The target is a bacterial dTTP/UTP pyrophosphatase, an enzyme that hydrolyses those nucleoside triphosphates. Its site consists mainly of an exposed loop and the helix beside it, with nonpolar side chains and accessible backbone in the middle and charged residues around the edge.

Target sequence: METMILASKSPRRKEILEMLAWNFEVCSQETEEIFEEGKSIEENMQKIALEKAKAVVNLHPNSLILSCDTMVVVENTILGKPKNKKEAKAMLQALSGKHSYVYSAVALLDRKRDLEETFVEKTKIYFYQMSEKEIDDYIATGEPMDKAGAYAIQGKASAFIEKIEGDYWNVVGLPISRVYQKLKEWGYL

The starting design is a 65-residue helical minibinder: MVERSSIYLAIYLISEMLGGPNRNNAKVRAKRYIKKFEASGDDSEEVKDIIRELKIEIKKFEESQ

The two are predicted to dock like this:
Amino acid sequence: METMILASKSPRRKEILEMLAWNFEVCSQETEEIFEEGKSIEENMQKIALEKAKAVVNLHPNSLILSCDTMVVVENTILGKPKNKKEAKAMLQALSGKHSYVYSAVALLDRKRDLEETFVEKTKIYFYQMSEKEIDDYIATGEPMDKAGAYAIQGKASAFIEKIEGDYWNVVGLPISRVYQKLKEWGYL
Amino acid sequence: MVERSSIYLAIYLISEMLGGPNRNNAKVRAKRYIKKFEASGDDSEEVKDIIRELKIEIKKFEESQ
């Protein structure tokens, strides 16, 4: 397989690809992330992921391009990284005793083979009820502040996560099993 | 009566519209939350205050274009 291009600067996605010992290079360019009101979150995310992949395809016209965009969603509201502790608290209070979704939109492009695919992986995360003290203590660790939705499944919030329905690696940052299956279908593996 | 999770999400949306990277999405969701809260029949001061703040921030965001 020719070297894959990862159109993402995410360290977590890099680590996930490294787990499979795939050869890849990182190349990404800024793109606009504009959500259209009349389209679903999934439709908007697929468009954004595809735009990310297309932004680098001319720089790597003979490579397989992989892009991904990941969002934490609660009650159809996208949660970014909290800007301050008040925002983190509001996010965690909204999650308490509820569920969130992690959506990842993946784009796979190979211009040489005229192949283009986008898909969305959706994973449901169930939270136990969290007391105000538990939320305040978690925020005090600092872990929420650089995480979409104010939590990380691989960290101290693990104590509050009851279960997931879907792909664990999607929650981490890349639905690697679906990516693998698509590449297998395309004959790369 | 409006659920507590919806109130917390509305508080987040107010903050996001002030200066977050997802301001456009936050505006879209804020308009939907206003409709939801107005339709709920919840007359509490908390819900009334949230609706007012959402409307103020939407107006500020649209005027800053």

The binder's first helix lies against the target loop around Val74 to Lys83 and the target helix around Glu87 to Ala94, and its second helix also reaches that loop. However plausible they look, the structures and binding effects here are all computed, not measured. Every replacement is made in the binder, on the best design so far, which I call the template.

## Design 1: Tyr12His+Asn22Ile

Tyr12, in the first helix, sits against target Thr77, Leu79, Glu87 and Met91 and hydrogen-bonds to the backbone of target Ile78 and Gly80. Loop residue Asn22 only grazes those last two. With both replacements installed, the binder is predicted to be inferior to the template.

No reliable bound arrangement emerges. Histidine probably cannot match tyrosine's reach and packing, though either replacement could be responsible.

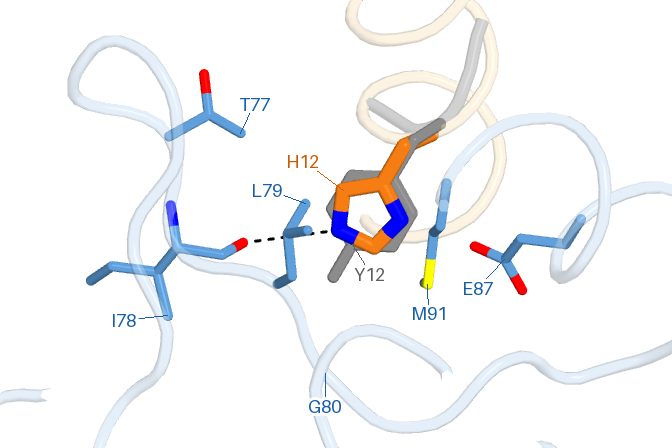
Tyr12His beside target Thr77 to Gly80, Glu87 and Met91, with the old side chain gray, the new one orange and the target's residues blue. In every panel, a dashed line is a polar contact in that particular model; the text goes by what most predictions agree on, which may be fewer bonds.

## Design 2: Glu3Val

Glu3, in the N-terminal loop, forms a salt bridge with target Lys98 but also lies near the like charge of target Glu75. Following Glu3Val, the target is expected to be bound less well than by the template.

The variant's placement is uncertain. Valine cannot pair with lysine, so the salt bridge likely matters more than the nearby repulsion.

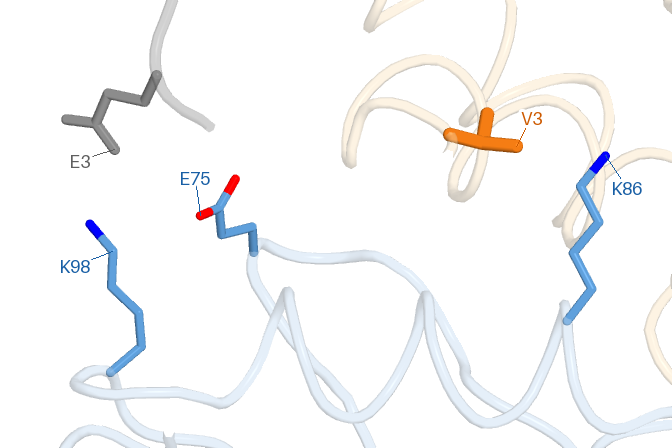
Glu3Val laid onto the template's pose, with target Glu75, Lys86 and Lys98.

## Design 3: Ser6Asn+Glu63Ala

Ser6, in the first helix, hydrogen-bonds to target Glu75, while Glu63, in the third, has no lasting target contact. The prediction for this pair is affinity-neutral, and the template stays.

Asn6 only brushes target Glu75, and Ala63 remains out of contact. Binder Asn22, Asn24 and Asn25 gain contacts as Ser5, Arg29 and Tyr33 lose hydrogen bonds, so the changes may simply cancel.

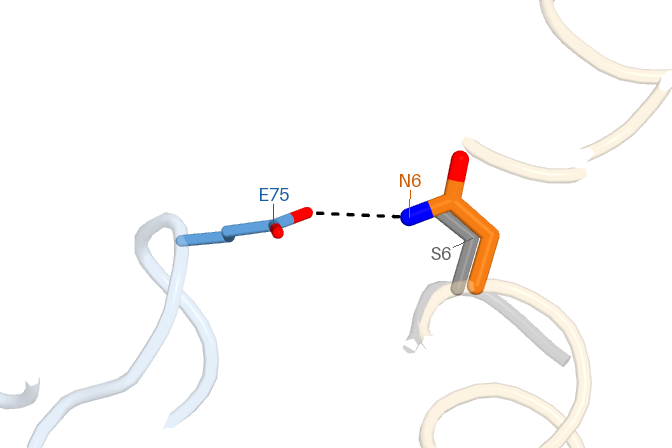
Ser6Asn next to target Glu75.

## Design 4: Ser6Glu+Asn25Val

Ser6 bonds to target Glu75, and Asn25, in the second helix, rests on target Ile78. Set against the template, this variant shows inferior computed binding.

Its contacts cannot be assigned with confidence. Placing a carboxylate beside target Glu75 plausibly causes repulsion, but valine, a mediocre helix former, may contribute.

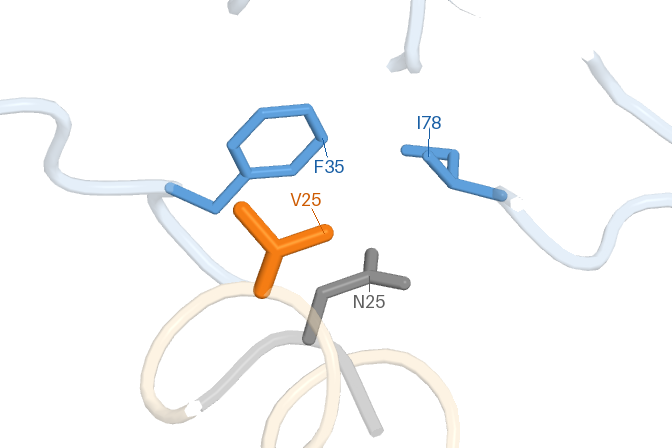
Asn25Val with target Phe35 and Ile78.

## Design 5: Ala10Gly+Asn25Phe

Ala10, in the first helix, makes no regular contact with the target, whereas Asn25 touches target Ile78. The predicted binding call is weakened relative to the template.

There is no dependable pose to explain this. Glycine may loosen the helix, or phenylalanine may fit poorly. Both nonpolar replacements of Asn25 come with a second change, so neither proves that asparagine is needed.

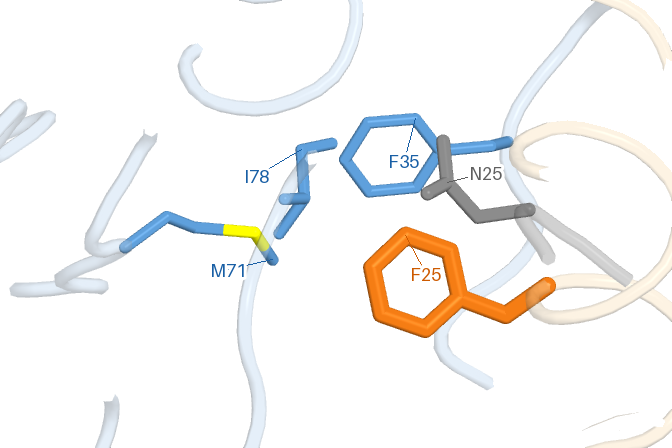
Asn25Phe with target Phe35, Met71 and Ile78.

## Design 6: Ser15Gln+Glu16Arg

Near the end of the first helix, Ser15 hydrogen-bonds to target Lys83 and Glu87. Glu16 forms a salt bridge with that lysine while lying close to that glutamate. The variant's modelled interaction loses strength against the template.

The binder finds no well-defined position. Two longer side chains may crowd this corner, and arginine could repel target Lys83.

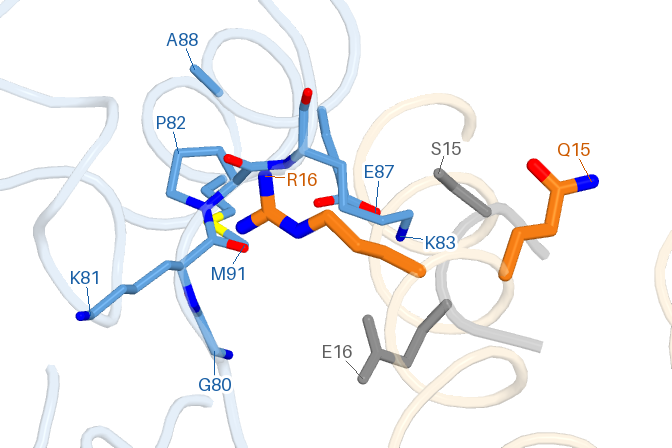
Ser15Gln+Glu16Arg laid onto the template's pose, with target residues including Lys83, Glu87 and Met91.

## Design 7: Glu16Ala

Here Glu16, attracted by target Lys83 and close to the like charge of target Glu87, changes alone. With alanine installed, the binder is predicted to be superior, and it becomes the template.

Ala16 hardly touches either residue. The backbone of binder Gly19 now hydrogen-bonds to target Lys83, and binder Arg29 to target Thr77, although Ser6, Ser15 and Tyr33 each lose a hydrogen bond. A small, neutral, helix-friendly residue probably relieves repulsion and lets the following loop settle, outweighing the lost salt bridge.

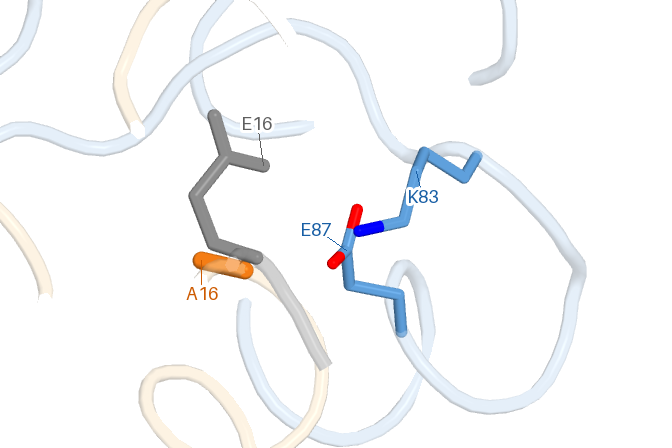
Glu16Ala with target Lys83 and Glu87.

## Design 8: Ser15Lys+Gly19Glu

Ser15 and loop residue Gly19 both hold target Lys83 through their backbones, and Ser15 also bonds to target Glu87. Following these replacements, the target is expected to be bound far worse than by the template.

No trustworthy pose results. The new charges look complementary to the target's on paper, but lysine may be too large here, or the loop may need glycine's flexibility.

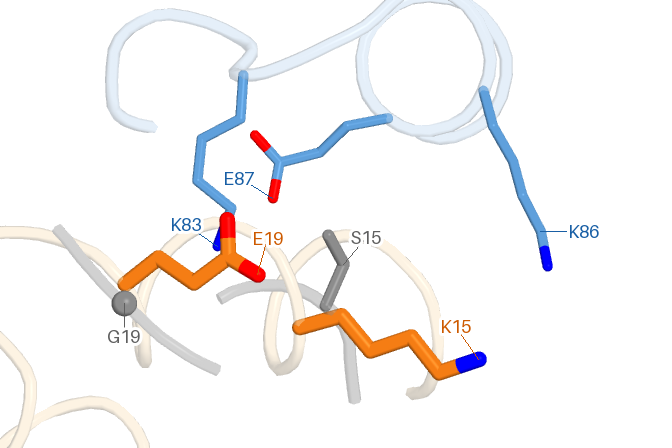
Ser15Lys+Gly19Glu laid onto the template's pose, with target Lys83, Lys86 and Glu87.

## Design 9: Leu13Ser

Leu13, in the first helix, leans on target Thr77. This replacement is predicted to be strongly affinity-reducing.

The bound geometry becomes uncertain. Small, polar serine presumably gives up the nonpolar cover over target Thr77, and it may also destabilize the binder's helix.

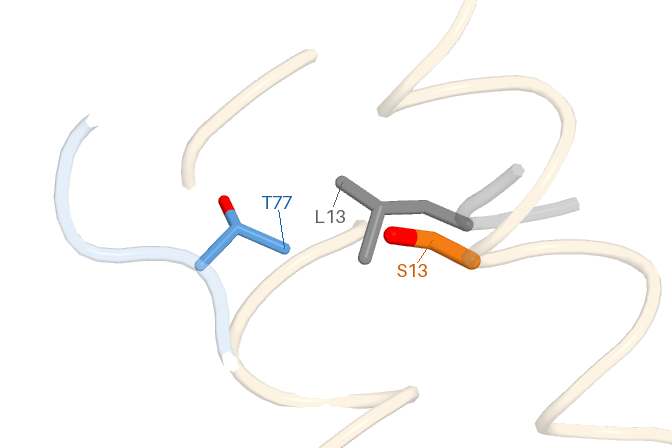
Leu13Ser beside target Thr77.

## Design 10: Tyr8Lys

Tyr8, in the first helix, lies against Gln93 and Ala94 of the target helix. Compared with the template, the variant's computed binding is far inferior.

Its new contacts cannot be read reliably. The cause could be either the loss of the ring or the arrival of a charge against an uncharged patch.

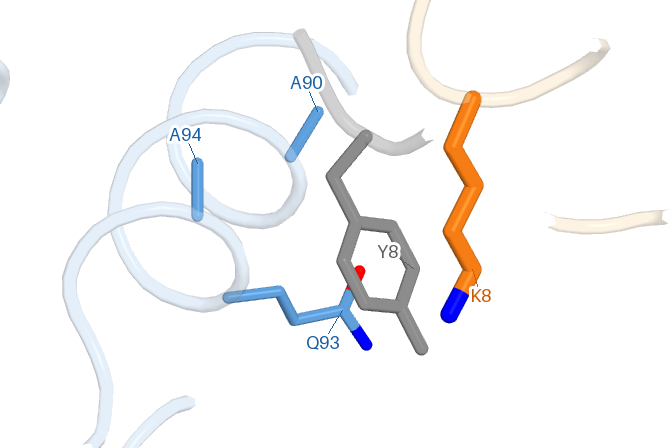
Tyr8Lys with target Ala90, Gln93 and Ala94.

## Design 11: Asn22Tyr

In the current template, Asn22 contacts target Ile78 from the loop between the first two helices. The predicted call is improved binding, so Tyr22 is carried forward.

The ring spreads across target Met71, Ile78 and Gly80. Binder Asn24 and Asn25 gain hydrogen bonds to the backbone of target Phe35 and Asn76, respectively. Ser15 regains its bond to target Lys83, while Arg29 loses its bond to target Thr77. The likely benefit is that an aromatic ring covers nonpolar surface beyond asparagine's reach.

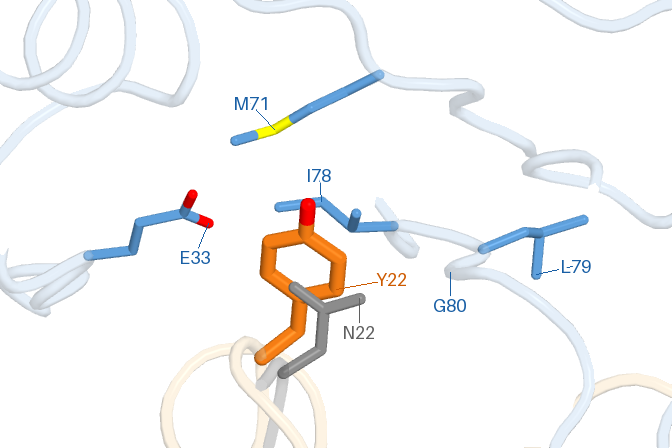
Asn22Tyr with target residues including Met71, Ile78 and Gly80.

## Design 12: Glu3Asp+Arg29Gln

Glu3 pairs with target Lys98. Arg29, in the second helix, lies along target Asn76 and Thr77 and bonds to the backbone of target Glu75. The modelled interaction gains strength over the template, and both replacements are kept.

Asp3 preserves the salt bridge. Gln29 retains the packing but bonds to the backbone of target Asn76. Binder Ser5 gains a hydrogen bond to the backbone of target Ala94, while Leu9 loses touch with target Glu75. Shorter side chains may seat the binder more comfortably, though neither can be credited separately.

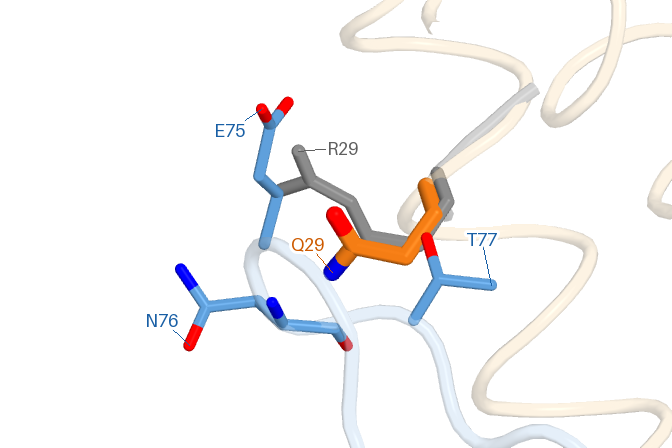
Arg29Gln with target Glu75, Asn76 and Thr77.

## Design 13: Ala16Val

Ala16 makes only glancing contact with target Lys83 and Glu87. With valine installed, the binder is predicted to be far inferior to the template.

Val16 touches them just as lightly, but its neighbours change. Binder Tyr12 loses packing against target Ile78, Gly19 its bond to target Lys83, and Tyr22 its contact with target Gly80, while Leu9 regains target Glu75. Valine's branching probably disturbs the helix end and loop, suggesting that this position needs smallness as well as neutrality.

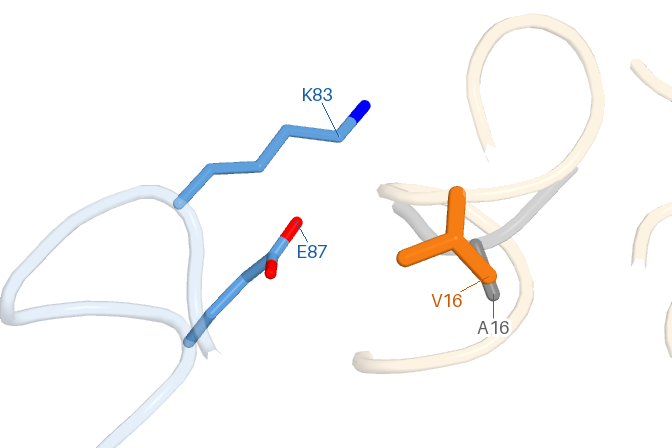
Ala16Val with target Lys83 and Glu87.

## Design 14: Tyr8Ala+Lys27Tyr

Tyr8 rests on target Gln93 and Ala94, and Lys27, in the second helix, forms a salt bridge with target Glu37. The pair is predicted to be affinity-enhancing and joins the template.

Ala8 keeps both contacts and adds target Ala90, whereas Tyr27 only skims target Glu37. Alanine may let the binder and target helices nest more closely, but its contribution is not isolated. Since the ring at position 8 appears dispensable, the Tyr8Lys result more likely reflects lysine's own charge or shape.

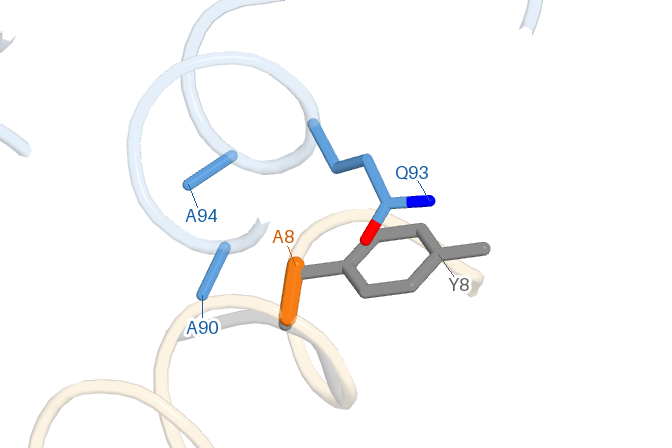
Tyr8Ala with target Ala90, Gln93 and Ala94.

## Design 15: Asp3Leu+Leu9Phe

Asp3 pairs with target Lys98, and Leu9, in the first helix, nestles among target Glu75, Thr77 and Ala94. Set against the template, the variant has far weaker predicted binding.

Leu3 makes no stable contact, and binder Ser5 loses its bond to target Ala94. Phe9 keeps leucine's partners and adds target Val74 and Lys98, so touching more residues is no guarantee of improvement. The missing salt bridge is a likely cause, consistent with Glu3Val, although the larger ring may also displace the helix.

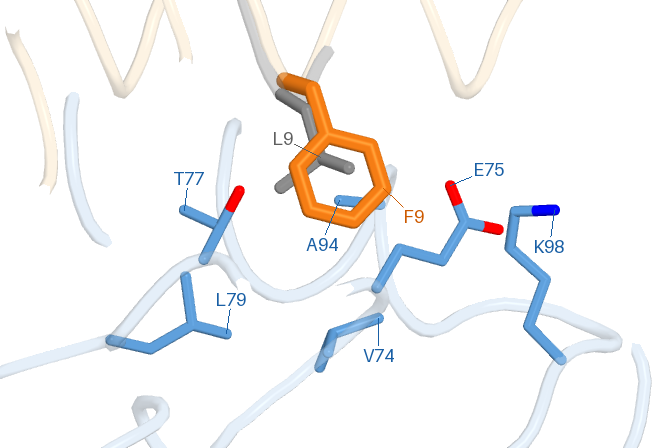
Leu9Phe with target Val74, Glu75, Thr77, Leu79, Ala94 and Lys98.

## Design 16: Gln29Ser

Gln29 lies against target Asn76 and Thr77. The variant's modelled interaction keeps about the strength of the template, which is retained.

Ser29 gives up target Asn76 but still touches target Thr77 and hydrogen-bonds to it. That looks like an even trade at a position tolerant of different polar side chains.

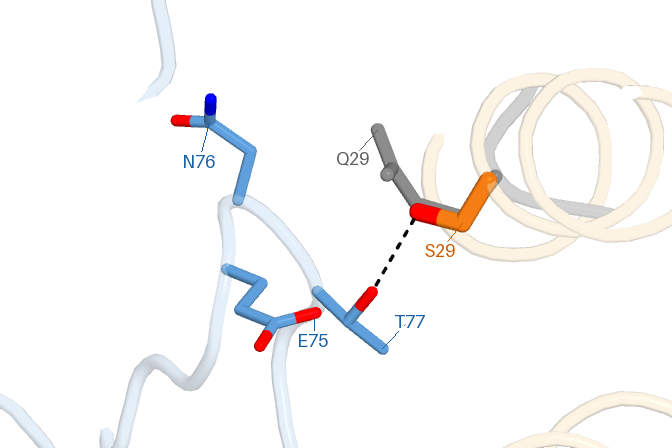
Gln29Ser with target Glu75, Asn76 and Thr77.

## What the target wants

The best design overall is design 14, carrying Glu3Asp+Tyr8Ala+Glu16Ala+Asn22Tyr+Lys27Tyr+Arg29Gln. It is predicted to bind far better than the start, with a confidently modelled interface.

Final sequence: MVDRSSIALAIYLISAMLGGPYRNNAYVQAKRYIKKFEASGDDSEEVKDIIRELKIEIKKFEESQ

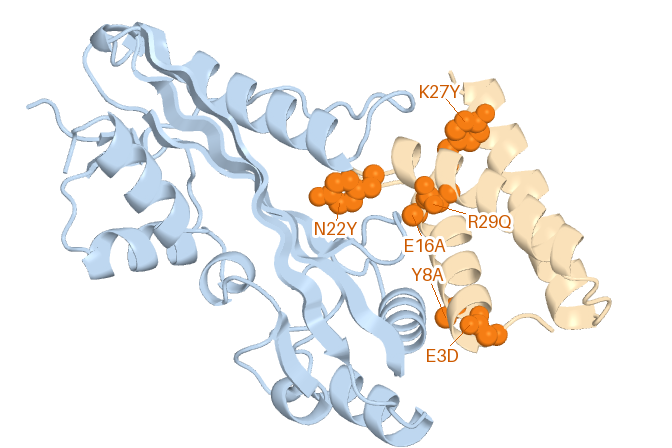
The final complex, with the target pale blue, the binder pale orange and the side chains that differ from the start as orange spheres.

The predictions favor a binder with a largely nonpolar centre over the target loop. Binder Leu9, Tyr12 and Leu13 surround target Thr77, with Tyr12 also bonding to the loop's backbone, and an aromatic residue at binder position 22 extends the cover to target Met71. Single replacements support Leu13 and Tyr22 directly, while the case for Leu9 and Tyr12 rests on contacts and paired changes.

Around that centre, they favor an acidic residue at binder position 3 for target Lys98, and alanine at position 16, with Ser15 and Gly19 offering their backbones to target Lys83. Alanine fits at position 8 against the target helix. In the binder's second helix, Asn24 and Asn25 bond to target backbone, and position 29 accepts glutamine or serine.

The predictions argue against removing the acid at position 3, or placing lysine at 8, serine at 13 or valine at 16. Long, charged residues at 15 and 19 together also fare badly. Each salt bridge needs judging in its surroundings: the one to target Lys98 appears worth keeping, while target Lys83 seems better served by hydrogen bonds from a compact helix end and loop.